# Fitting a nanobody to the loops of chloramphenicol acetyltransferase

How do you hold on to a surface that is oily in one spot and charged in the next? That is our problem with bacterial chloramphenicol acetyltransferase. The site is mostly loops, where methionines and phenylalanines sit among lysines, aspartates and polar backbone groups. A binder has to cover the greasy parts without depriving the polar ones of partners. Every structure and outcome I describe is computed, and none is measured in a laboratory.

Here is the target: MKQSQETLFSKIDIESWERKEYFLHYYNDVRCTYSVTVNVDITEVYNRVKYQSLRLYPTLIWWIANTVNHFEFLRFNHDEDGNIGYYDEINPSFTFMPPNSEKFYVLWCEYDRSFKAFYDRCVEVMDIFNTSKMFPMLDMPRNCFDISSVPWIEFTSFNLNVFSTGTHLPPIFTTGELIKENGRVKLPFSLQVHHAVCDGYHAGQFFAYLQKFADKASDWMKH

And here is our starting nanobody: QVQLQESGGGLVQAGGSLRLSCAASGSTSSIRITGWYRQAPGKEREQVAGILSDGDTSYADSVKGRFTISRDNDTVYLQMNSLKPEDTAVYYCAANVGIPGALNPTRLYWGQGTQVTVSS

Modelled complex:
Amino acid sequence: MKQSQETLFSKIDIESWERKEYFLHYYNDVRCTYSVTVNVDITEVYNRVKYQSLRLYPTLIWWIANTVNHFEFLRFNHDEDGNIGYYDEINPSFTFMPPNSEKFYVLWCEYDRSFKAFYDRCVEVMDIFNTSKMFPMLDMPRNCFDISSVPWIEFTSFNLNVFSTGTHLPPIFTTGELIKENGRVKLPFSLQVHHAVCDGYHAGQFFAYLQKFADKASDWMKH
Amino acid sequence: QVQLQESGGGLVQAGGSLRLSCAASGSTSSIRITGWYRQAPGKEREQVAGILSDGDTSYADSVKGRFTISRDNDTVYLQMNSLKPEDTAVYYCAANVGIPGALNPTRLYWGQGTQVTVSS
């Protein structure tokens, strides 16, 4: 268990790193995070989910995780000794509210490059609570990032203010209430990143890939 | 870091009772959920009871009405009454610490287990 996580982590030699000056500036001096909110067109994802009688949320989780795992700059973290580096693969952690529950939980699911393999696992994780009615007890690996769902709010901007040390390098995502207009389905989508590892250019690359992959839903949801 | 130490296991006749204890040490104020699990030979480990930091409890259907989980400071107890041969297993205490989510990764800590054997 501990051994597998260490083999997935690549340490950065800060002194020889091309990004050294920018990293140290935003990590030590400014401690800067930022948020970008975009309405992402998920019409093809939504239609395919309905056609195949799937659940939307586990599908969206994989779509985000697949995009995150495409970009190294979204996988930076600290190892257990505090060294800066990046994971070869990171897993989604996500908010979940069980049916007929007043309580809100945070779950996680191991990423898989196969949509079907991940979807089936994610649904199983979500459904365990309904069958057992036991409190979920998590053992989250260090290589996780966060997804929150706020499906009751059609937000145009979302910002998470964390008053900690400002050293959290993984990305944080928030999705809102669907917007259904003119035959299109759009998802309010917030990306929050640490500026030490992610510039505006990188955020642009993320959203371009995210949208392009959403438009190809029939290809990765083929089954 | 949290360390968990179980005690109270042993051999008991069917219909009898045992009380398991799980003493926590270390950063115990960060514990959010404490639970008891059991694993019978050849079976998967299953959660039988849990207690939240606010006192709420949960039980598996197979033990409801017979087992009671409780907490006194840093010690969590599992009172097991009306024991059956099917309850024979290694019982593990487990604790979830930290705030859920990747900002502070949730950690799951395990005790070493204590054997409970119920003779028919």
């Amino acid at each position: 268990m501990k051994q597998s996580q260490e083999t997935l982590f690549s340490k950065i030699d800060i002194e020889s790193w091309e990004r050294k000056e920018y990293f140290l500036h935003y990590y030590n001096d400014v401690r800067c995070t930022y948020s970008v909110t975009v309405n992402v067109d998920i019409t093809e994802v939504y239609n395919r989910v309905k056609y195949q009688s799937l659940r939307l949320y586990p599908t969206l989780i994989w779509w985000i995780a697949n995009t995150v795992n495409h970009f190294e700059f979204l996988r930076f973290n600290h190892d257990e000794d505090g060294n800066i580096g990046y994971y070869d693969e990171i897993n989604p952690s996500f908010t979940f509210m069980p049916p007929n529950s007043e309580k809100f939980y945070v779950l996680w699911c191991e990423y898989d490059r196969s949509f079907k393999a991940f979807y089936d696992r994610c649904v199983e994780v979500m459904d365990i609570f309904n069958t057992s009615k036991m409190f979920p007890m998590l053992d989250m690996p260090r290589n996780c990032f966060d997804i929150s769902s706020v499906p009751w709010i059609e937000f145009t901007s979302f910002n998470l203010n964390v008053f900690s040390t400002g050293t959290h390098l993984p990305p944080i995502f928030t999705t809102g209430e669907l917007i259904k207009e003119n035959g299109r389905v759009k998802l309010p989508f917030s990306l929050q990143v640490h500026h030490a590892v992610c510039d505006g250019y990188h955020a642009g690359q993320f959203f371009a890939y995210l949208q392009k992959f959403a438009d190809k839903a029939s290809d990765w949801m083929k089954h | 870091q949290v360390q968990l130490q179980e005690s109270g296991g042993g051999l008991v006749q069917a219909g009898g009772s045992l009380r398991l204890s799980c003493a926590a040490s270390g950063s115990t104020s960060s514990i959010r959920i404490t639970g008891w699990y059991r694993q019978a030979p050849g079976k998967e480990r299953e959660q039988v009871a849990g207690i939240l930091s606010d006192g709420d409890t949960s039980y598996a259907d197979s033990v409801k009405g017979r087992f009671t989980i409780s907490r006194d400071n840093d010690t969590v107890y599992l009172q097991m009454n009306s024991l059956k041969p099917e309850d024979t297993a290694v019982y593990y205490c487990a604790a979830n610490v930290g705030i859920p989510g990747a900002l502070n990764p949730t950690r799951l800590y395990w005790g070493q287990g204590t054997q409970v054997t119920v003779s028919s």

I number residues sequentially along each chain, without an antibody numbering scheme.

In the starting model, the binder's I33, L52 and S58 gather around the target's F135, while its framework residues Y37 and Q47 meet target M137 and M134, respectively. Binder D56 forms a salt bridge with target K103, and CDR3, the third binding loop, follows the target from M137 to M140. A script chooses the edits. Each candidate is built on the best design so far and compared with it.

## R107K

Checked computationally, R107K looks like an upgrade in binding. The original arginine, in CDR3, sits near the target's R142, placing positive charge beside positive charge. Lysine is also positive, but it leaves that neighborhood and just grazes target L138 and D139. Relief of repulsion is a plausible reason for the gain, which comes even though binder L103 loses contact with target H168. We carry R107K forward.

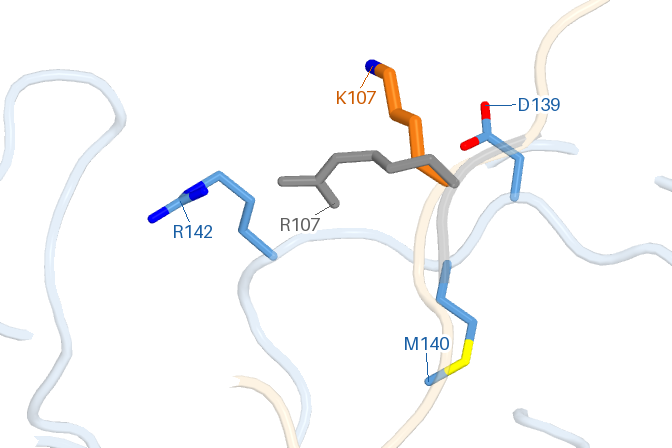
R107K near target D139, M140 and R142, with the old side chain in gray, the new one in orange and target residues in blue. The close-ups each come from a single predicted structure, whose polar contacts are dashed; only those that persist from model to model count as bonds in the text.

## N96L

When introduced into this binder, N96L is predicted to impair binding severely. This CDR3 asparagine rests against target M137 and forms a hydrogen bond to the backbone of target L138. Leucine is about the same size, but its side chain cannot make that bond, and the candidate has no reliable modelled pose. I infer that the polar link matters, even amid greasy neighbors. We keep N96.

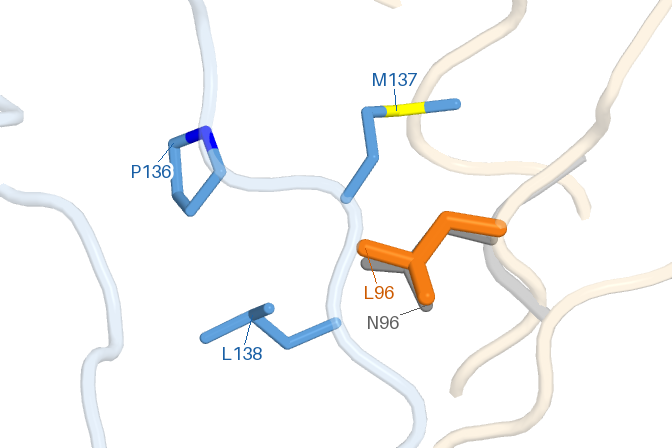
N96L beside target P136, M137 and L138.

## T106Y

After T106Y, we expect about the same affinity as the best design so far. The CDR3 threonine leans on target M140, and their backbones share a hydrogen bond. Tyrosine preserves both interactions and reaches the target's V106 as well. The extra contact brings no evident benefit, so threonine stays.

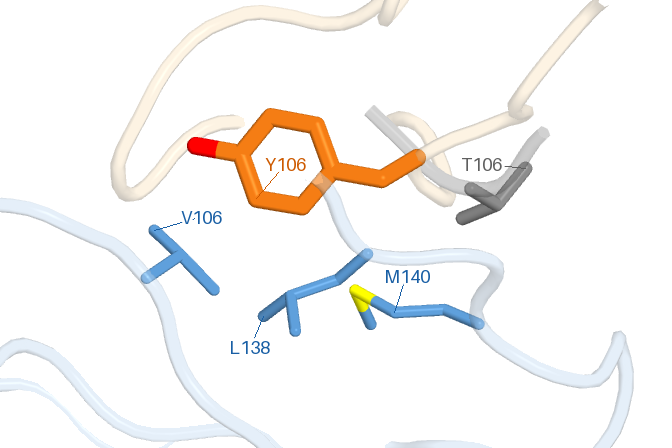
T106Y with target V106, L138 and M140.

## A95S

For A95S, the prediction is a setback. The alanine, at the base of CDR3, only brushes target M137, and serine makes no lasting contact with the target. Elsewhere, binder A102 gains a backbone hydrogen bond to target D146, while binder L108 loses touch with target L138. Perhaps the added hydroxyl nudges the loop into a poorer fit. We keep alanine.

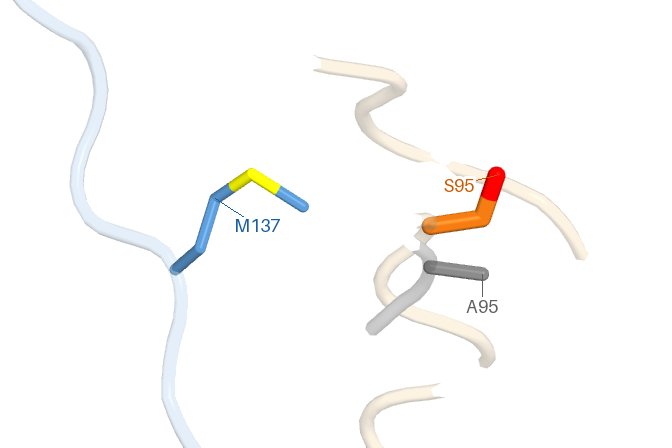
A95S near target M137.

## L108F

Tested in silico, L108F looks like a major downgrade in binding. This CDR3 leucine nestles against target M137, L138 and D139, with its backbone hydrogen-bonded to D139. With phenylalanine, the complex cannot be modelled with confidence. Both side chains are hydrophobic, so the likely trouble is shape: a broad, rigid ring may not fit where a branched chain does. Leucine stays.

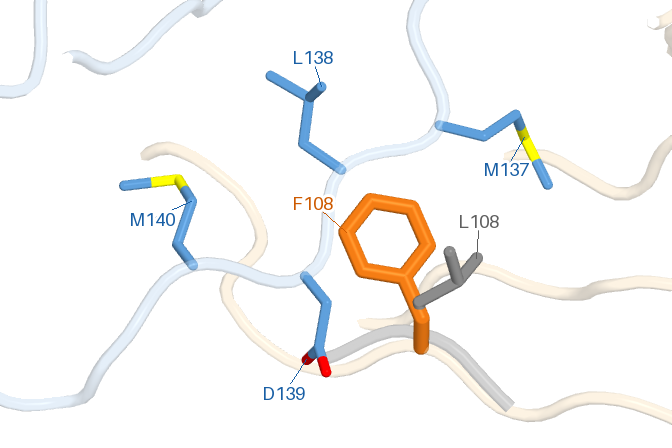
L108F, laid onto the earlier design's pose, with target M137, L138, D139 and M140.

## G50Y

Putting G50Y into this binder impairs its predicted binding. The glycine, in CDR2, makes only glancing contact with target M134 and F135. You might imagine a ring filling space there, but the tyrosine candidate settles into no dependable pose. Possibly the absence of a side chain is what lets the target come close. We retain glycine.

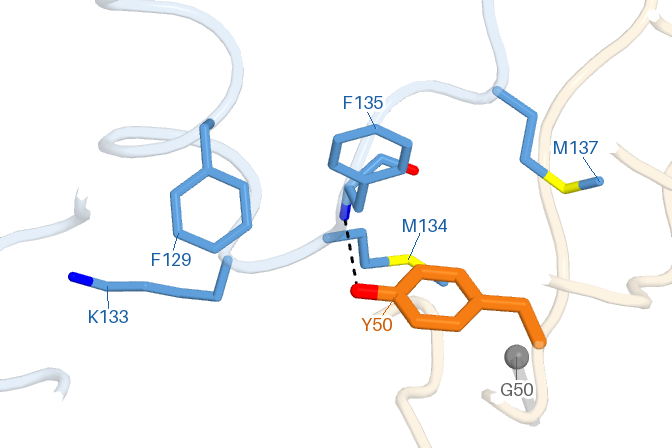
G50Y amid target F129, K133, M134, F135 and M137.

## N96I

With N96I, the binder is expected to show a large loss in affinity. Like leucine, isoleucine offers a hydrophobic surface to target M137 but no side-chain hydrogen bond to the backbone of target L138. Again the pose is uncertain. Two differently branched replacements fare badly, which strengthens the inference that the asparagine's amide is important. N96 remains.

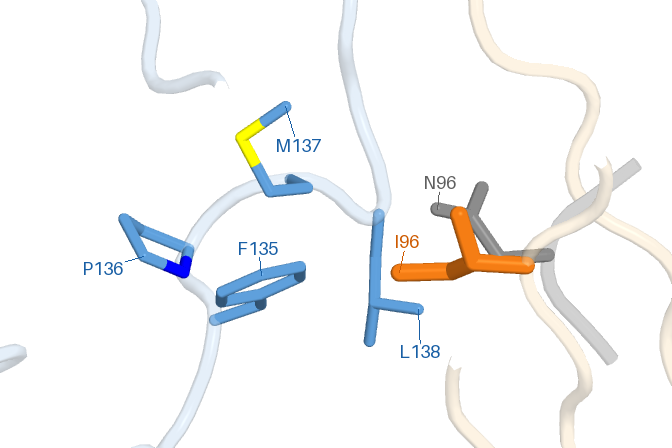
N96I alongside target F135, P136, M137 and L138.

## L108N

The computed verdict on L108N is a setback. Asparagine is close to leucine in size, but it brings a polar amide to the spot against target M137, L138 and D139, and no trustworthy pose emerges. Taken with the phenylalanine result, this suggests that the position needs both leucine's shape and its oily character. We keep L108.

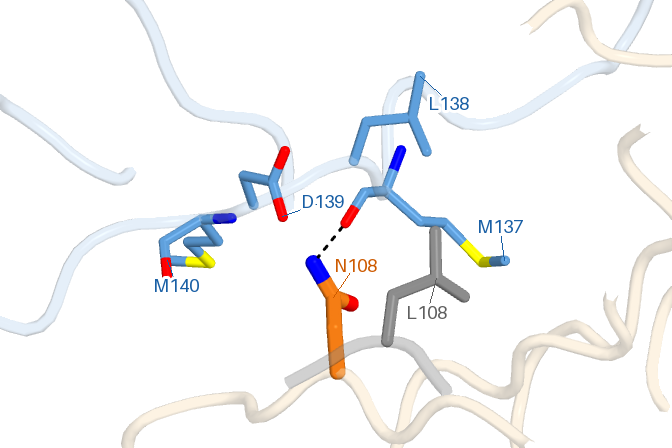
L108N next to target M137, L138, D139 and M140.

## Y59F

In the calculations, Y59F looks like a wash. This CDR2 ring skims target M134 with or without its hydroxyl. Farther away, binder T106 gains a hydrogen bond to the backbone of target L138 but stops leaning on target M140, and binder L108 loses its contact with target L138. Those shifts may offset each other. Tyrosine stays.

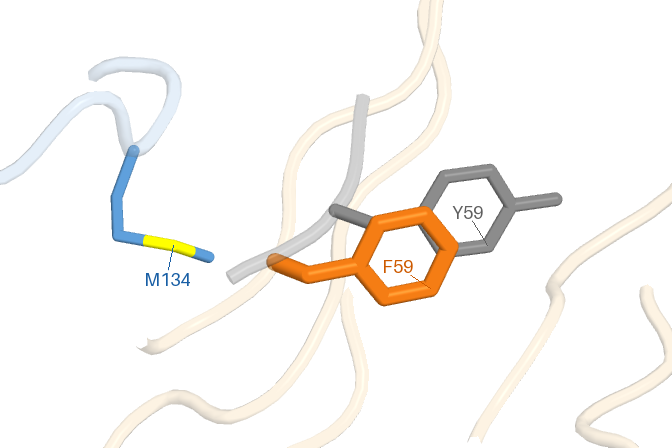
Y59F near target M134.

## L52R

Introduced into this binder, L52R improves predicted binding. The CDR2 leucine lies against target F135. Arginine keeps that contact, as its long hydrocarbon stem and flat tip are well able to do, and binder D56 now meets F135 too. Notice that the new positive charge lands near the target's K103, which should be unfavorable. Better coverage of F135 may outweigh that cost, and the acidic D56 may soften it. L52R joins R107K in the best design so far.

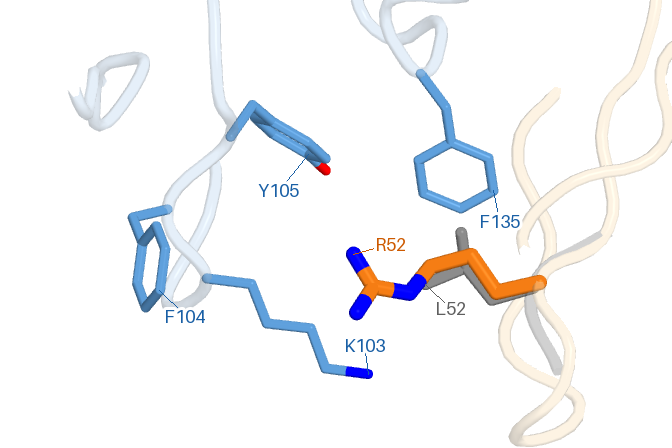
L52R with target K103, F104, Y105 and F135.

## P105G

After P105G, the binder is expected to show a large gain in affinity. Proline and glycine both make only faint contact with target M140, so look at their neighbors. Binder K107 gains a hydrogen bond to the backbone of M140, and binder K64 is no longer near the like charge of target K133. Proline restricts the backbone, whereas glycine allows it many conformations. My reading is that the freer CDR3 settles more closely along the target. We carry P105G forward.

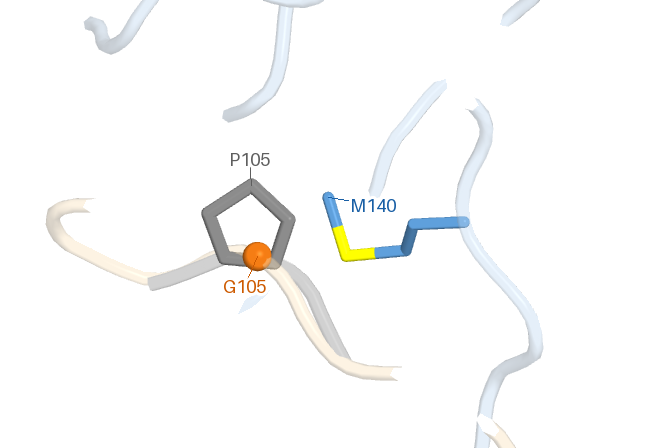
P105G beside target M140.

## R52M

For R52M, the predicted result is a step backward. Methionine lies against target F135 just as arginine does, so the contacts don't explain the loss. Arginine now outperforms both leucine and methionine here, hinting that it supplies something beyond a greasy surface. We keep R52.

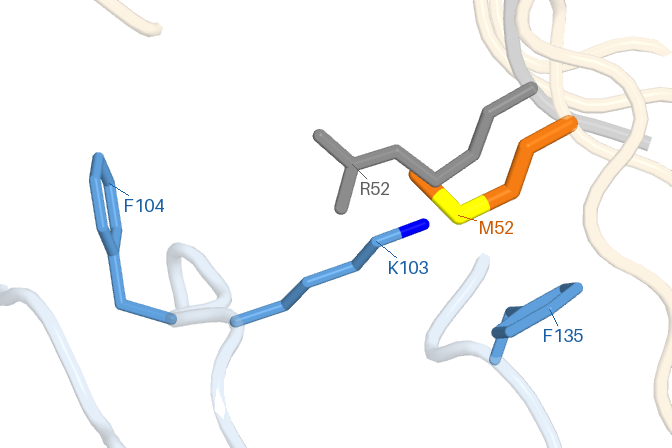
R52M near target K103, F104 and F135.

## I33T

Checked in silico, I33T looks like an even trade. This CDR1 isoleucine touches target F135 and M137, and threonine reaches both as well. The two side chains branch at the same carbon, which may preserve enough of the shape despite threonine's smaller size and hydroxyl. With nothing gained, we retain isoleucine.

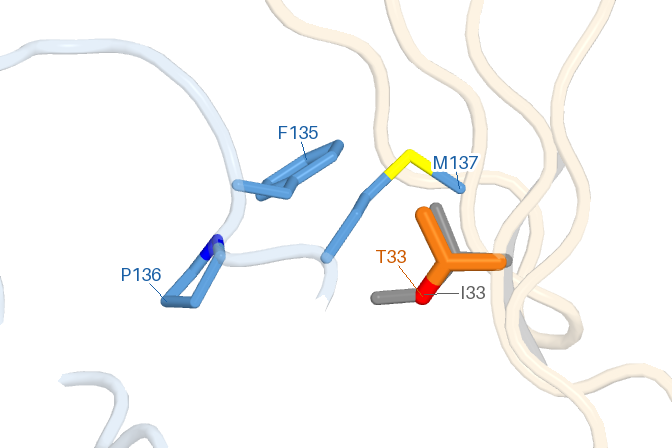
I33T against target F135, P136 and M137.

## T106Y, revisited

Introduced into the binder as it now stands, T106Y is predicted to impair binding. Tyrosine again contacts target V106 and M140 and keeps the backbone hydrogen bond with M140. This time, however, the threonine it replaces has a hydrogen bond to the backbone of target L138, and that is lost. Binder Q47 also loses its hydrogen bond to the backbone of target F135, and binder D56 its contact with that residue. An edit that is neutral in one setting can be costly in another, apparently because threonine now has more to do. T106 stays.

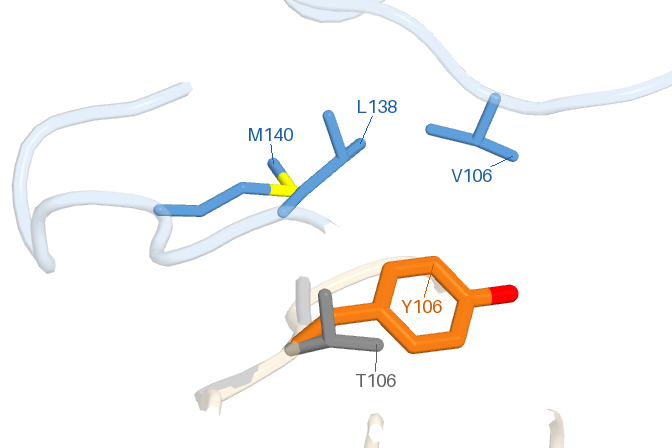
T106Y in the L52R/P105G/R107K design, with target V106, L138 and M140.

## K107R

After K107R, expected affinity is on a par with the best design so far. Arginine maintains the hydrogen bond that lysine makes to the backbone of target M140, but it brings back the like-charge encounter with target R142. That bond is absent in the starting design, and its presence may be why the choice now matters less. So we shouldn't overstate the repulsion. Lysine stays.

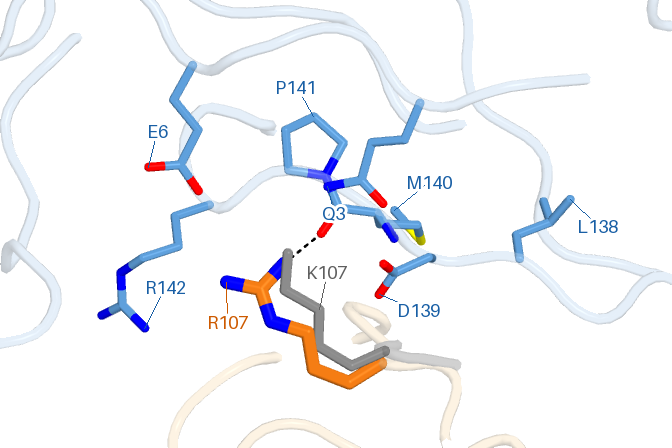
K107R near target L138, D139, M140, P141 and R142.

## G35M

The prediction for G35M is a neutral change. This CDR1 glycine scarcely reaches target M137, whereas methionine contacts target M134, F135 and M137. Binder N96 also picks up contact with target L138. There is evidently room in the model for a flexible side chain, but the contacts don't tell us why filling it brings no gain. We keep glycine.

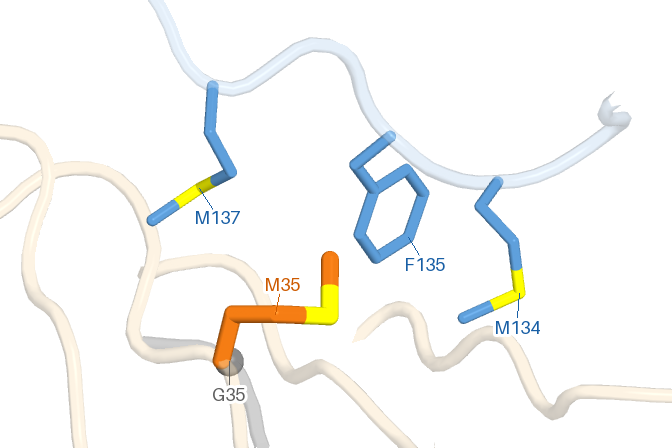
G35M among target M134, F135 and M137.

## S58N

Run through the calculations, S58N looks like a draw. The CDR2 serine sits against target M134 and F135. Asparagine holds both contacts and adds a hydrogen bond to the backbone of target K133. A new bond must displace bonds to water, which may leave little net benefit here. Serine stays.

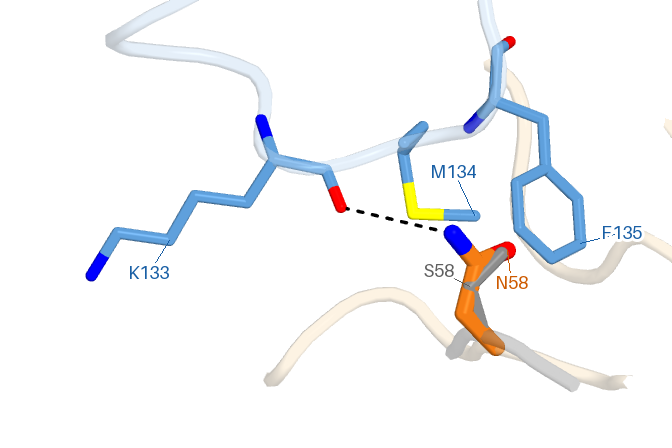
S58N with target K133, M134 and F135.

## What this target wants from a binder

The best design overall is L52R/P105G/R107K. It is predicted to bind far better than the start, and its interface is modelled with confidence.

Its sequence is: QVQLQESGGGLVQAGGSLRLSCAASGSTSSIRITGWYRQAPGKEREQVAGIRSDGDTSYADSVKGRFTISRDNDTVYLQMNSLKPEDTAVYYCAANVGIPGALNGTKLYWGQGTQVTVSS

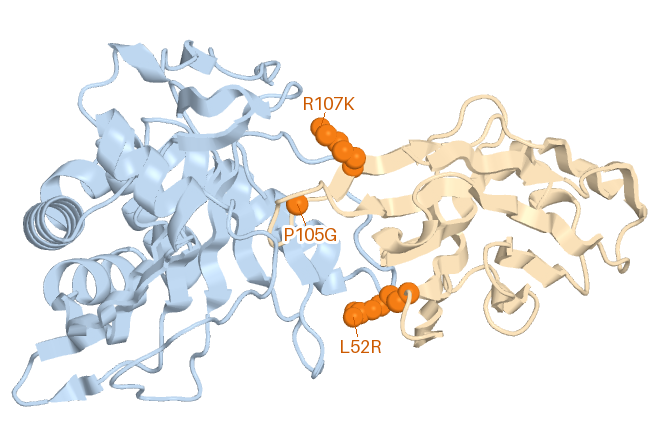
The whole final complex, with the target in pale blue, the binder in pale orange and the side chains that differ from the start as orange spheres.

The predictions favor a binder that follows the target from M134 to M140, covering its oily side chains while pairing with its backbone. Binder I33, Y37, Q47, R52 and S58 provide much of the cover, with arginine preferred at 52. Binder N96, T106 and K107 supply hydrogen bonds to the backbone of target L138 and M140, while binder L108 adds a snug aliphatic fit.

Around that core, binder D56 and D61 form salt bridges with target K103 and K133, respectively. Binder L103 meets target L160 and I172, and binder N104 hydrogen-bonds to target D146. No edit tests these positions directly.

The calculations favor a polar amide at binder position 96, threonine at 106, leucine at 108 and glycine in place of proline at 105. Lysine suits 107, although arginine does about as well in the final setting. They argue against greasy replacements at 96, a ring or an amide at 108, bulk at 50 and serine at 95. And as positions 35 and 58 show, extra contact alone need not improve predicted binding.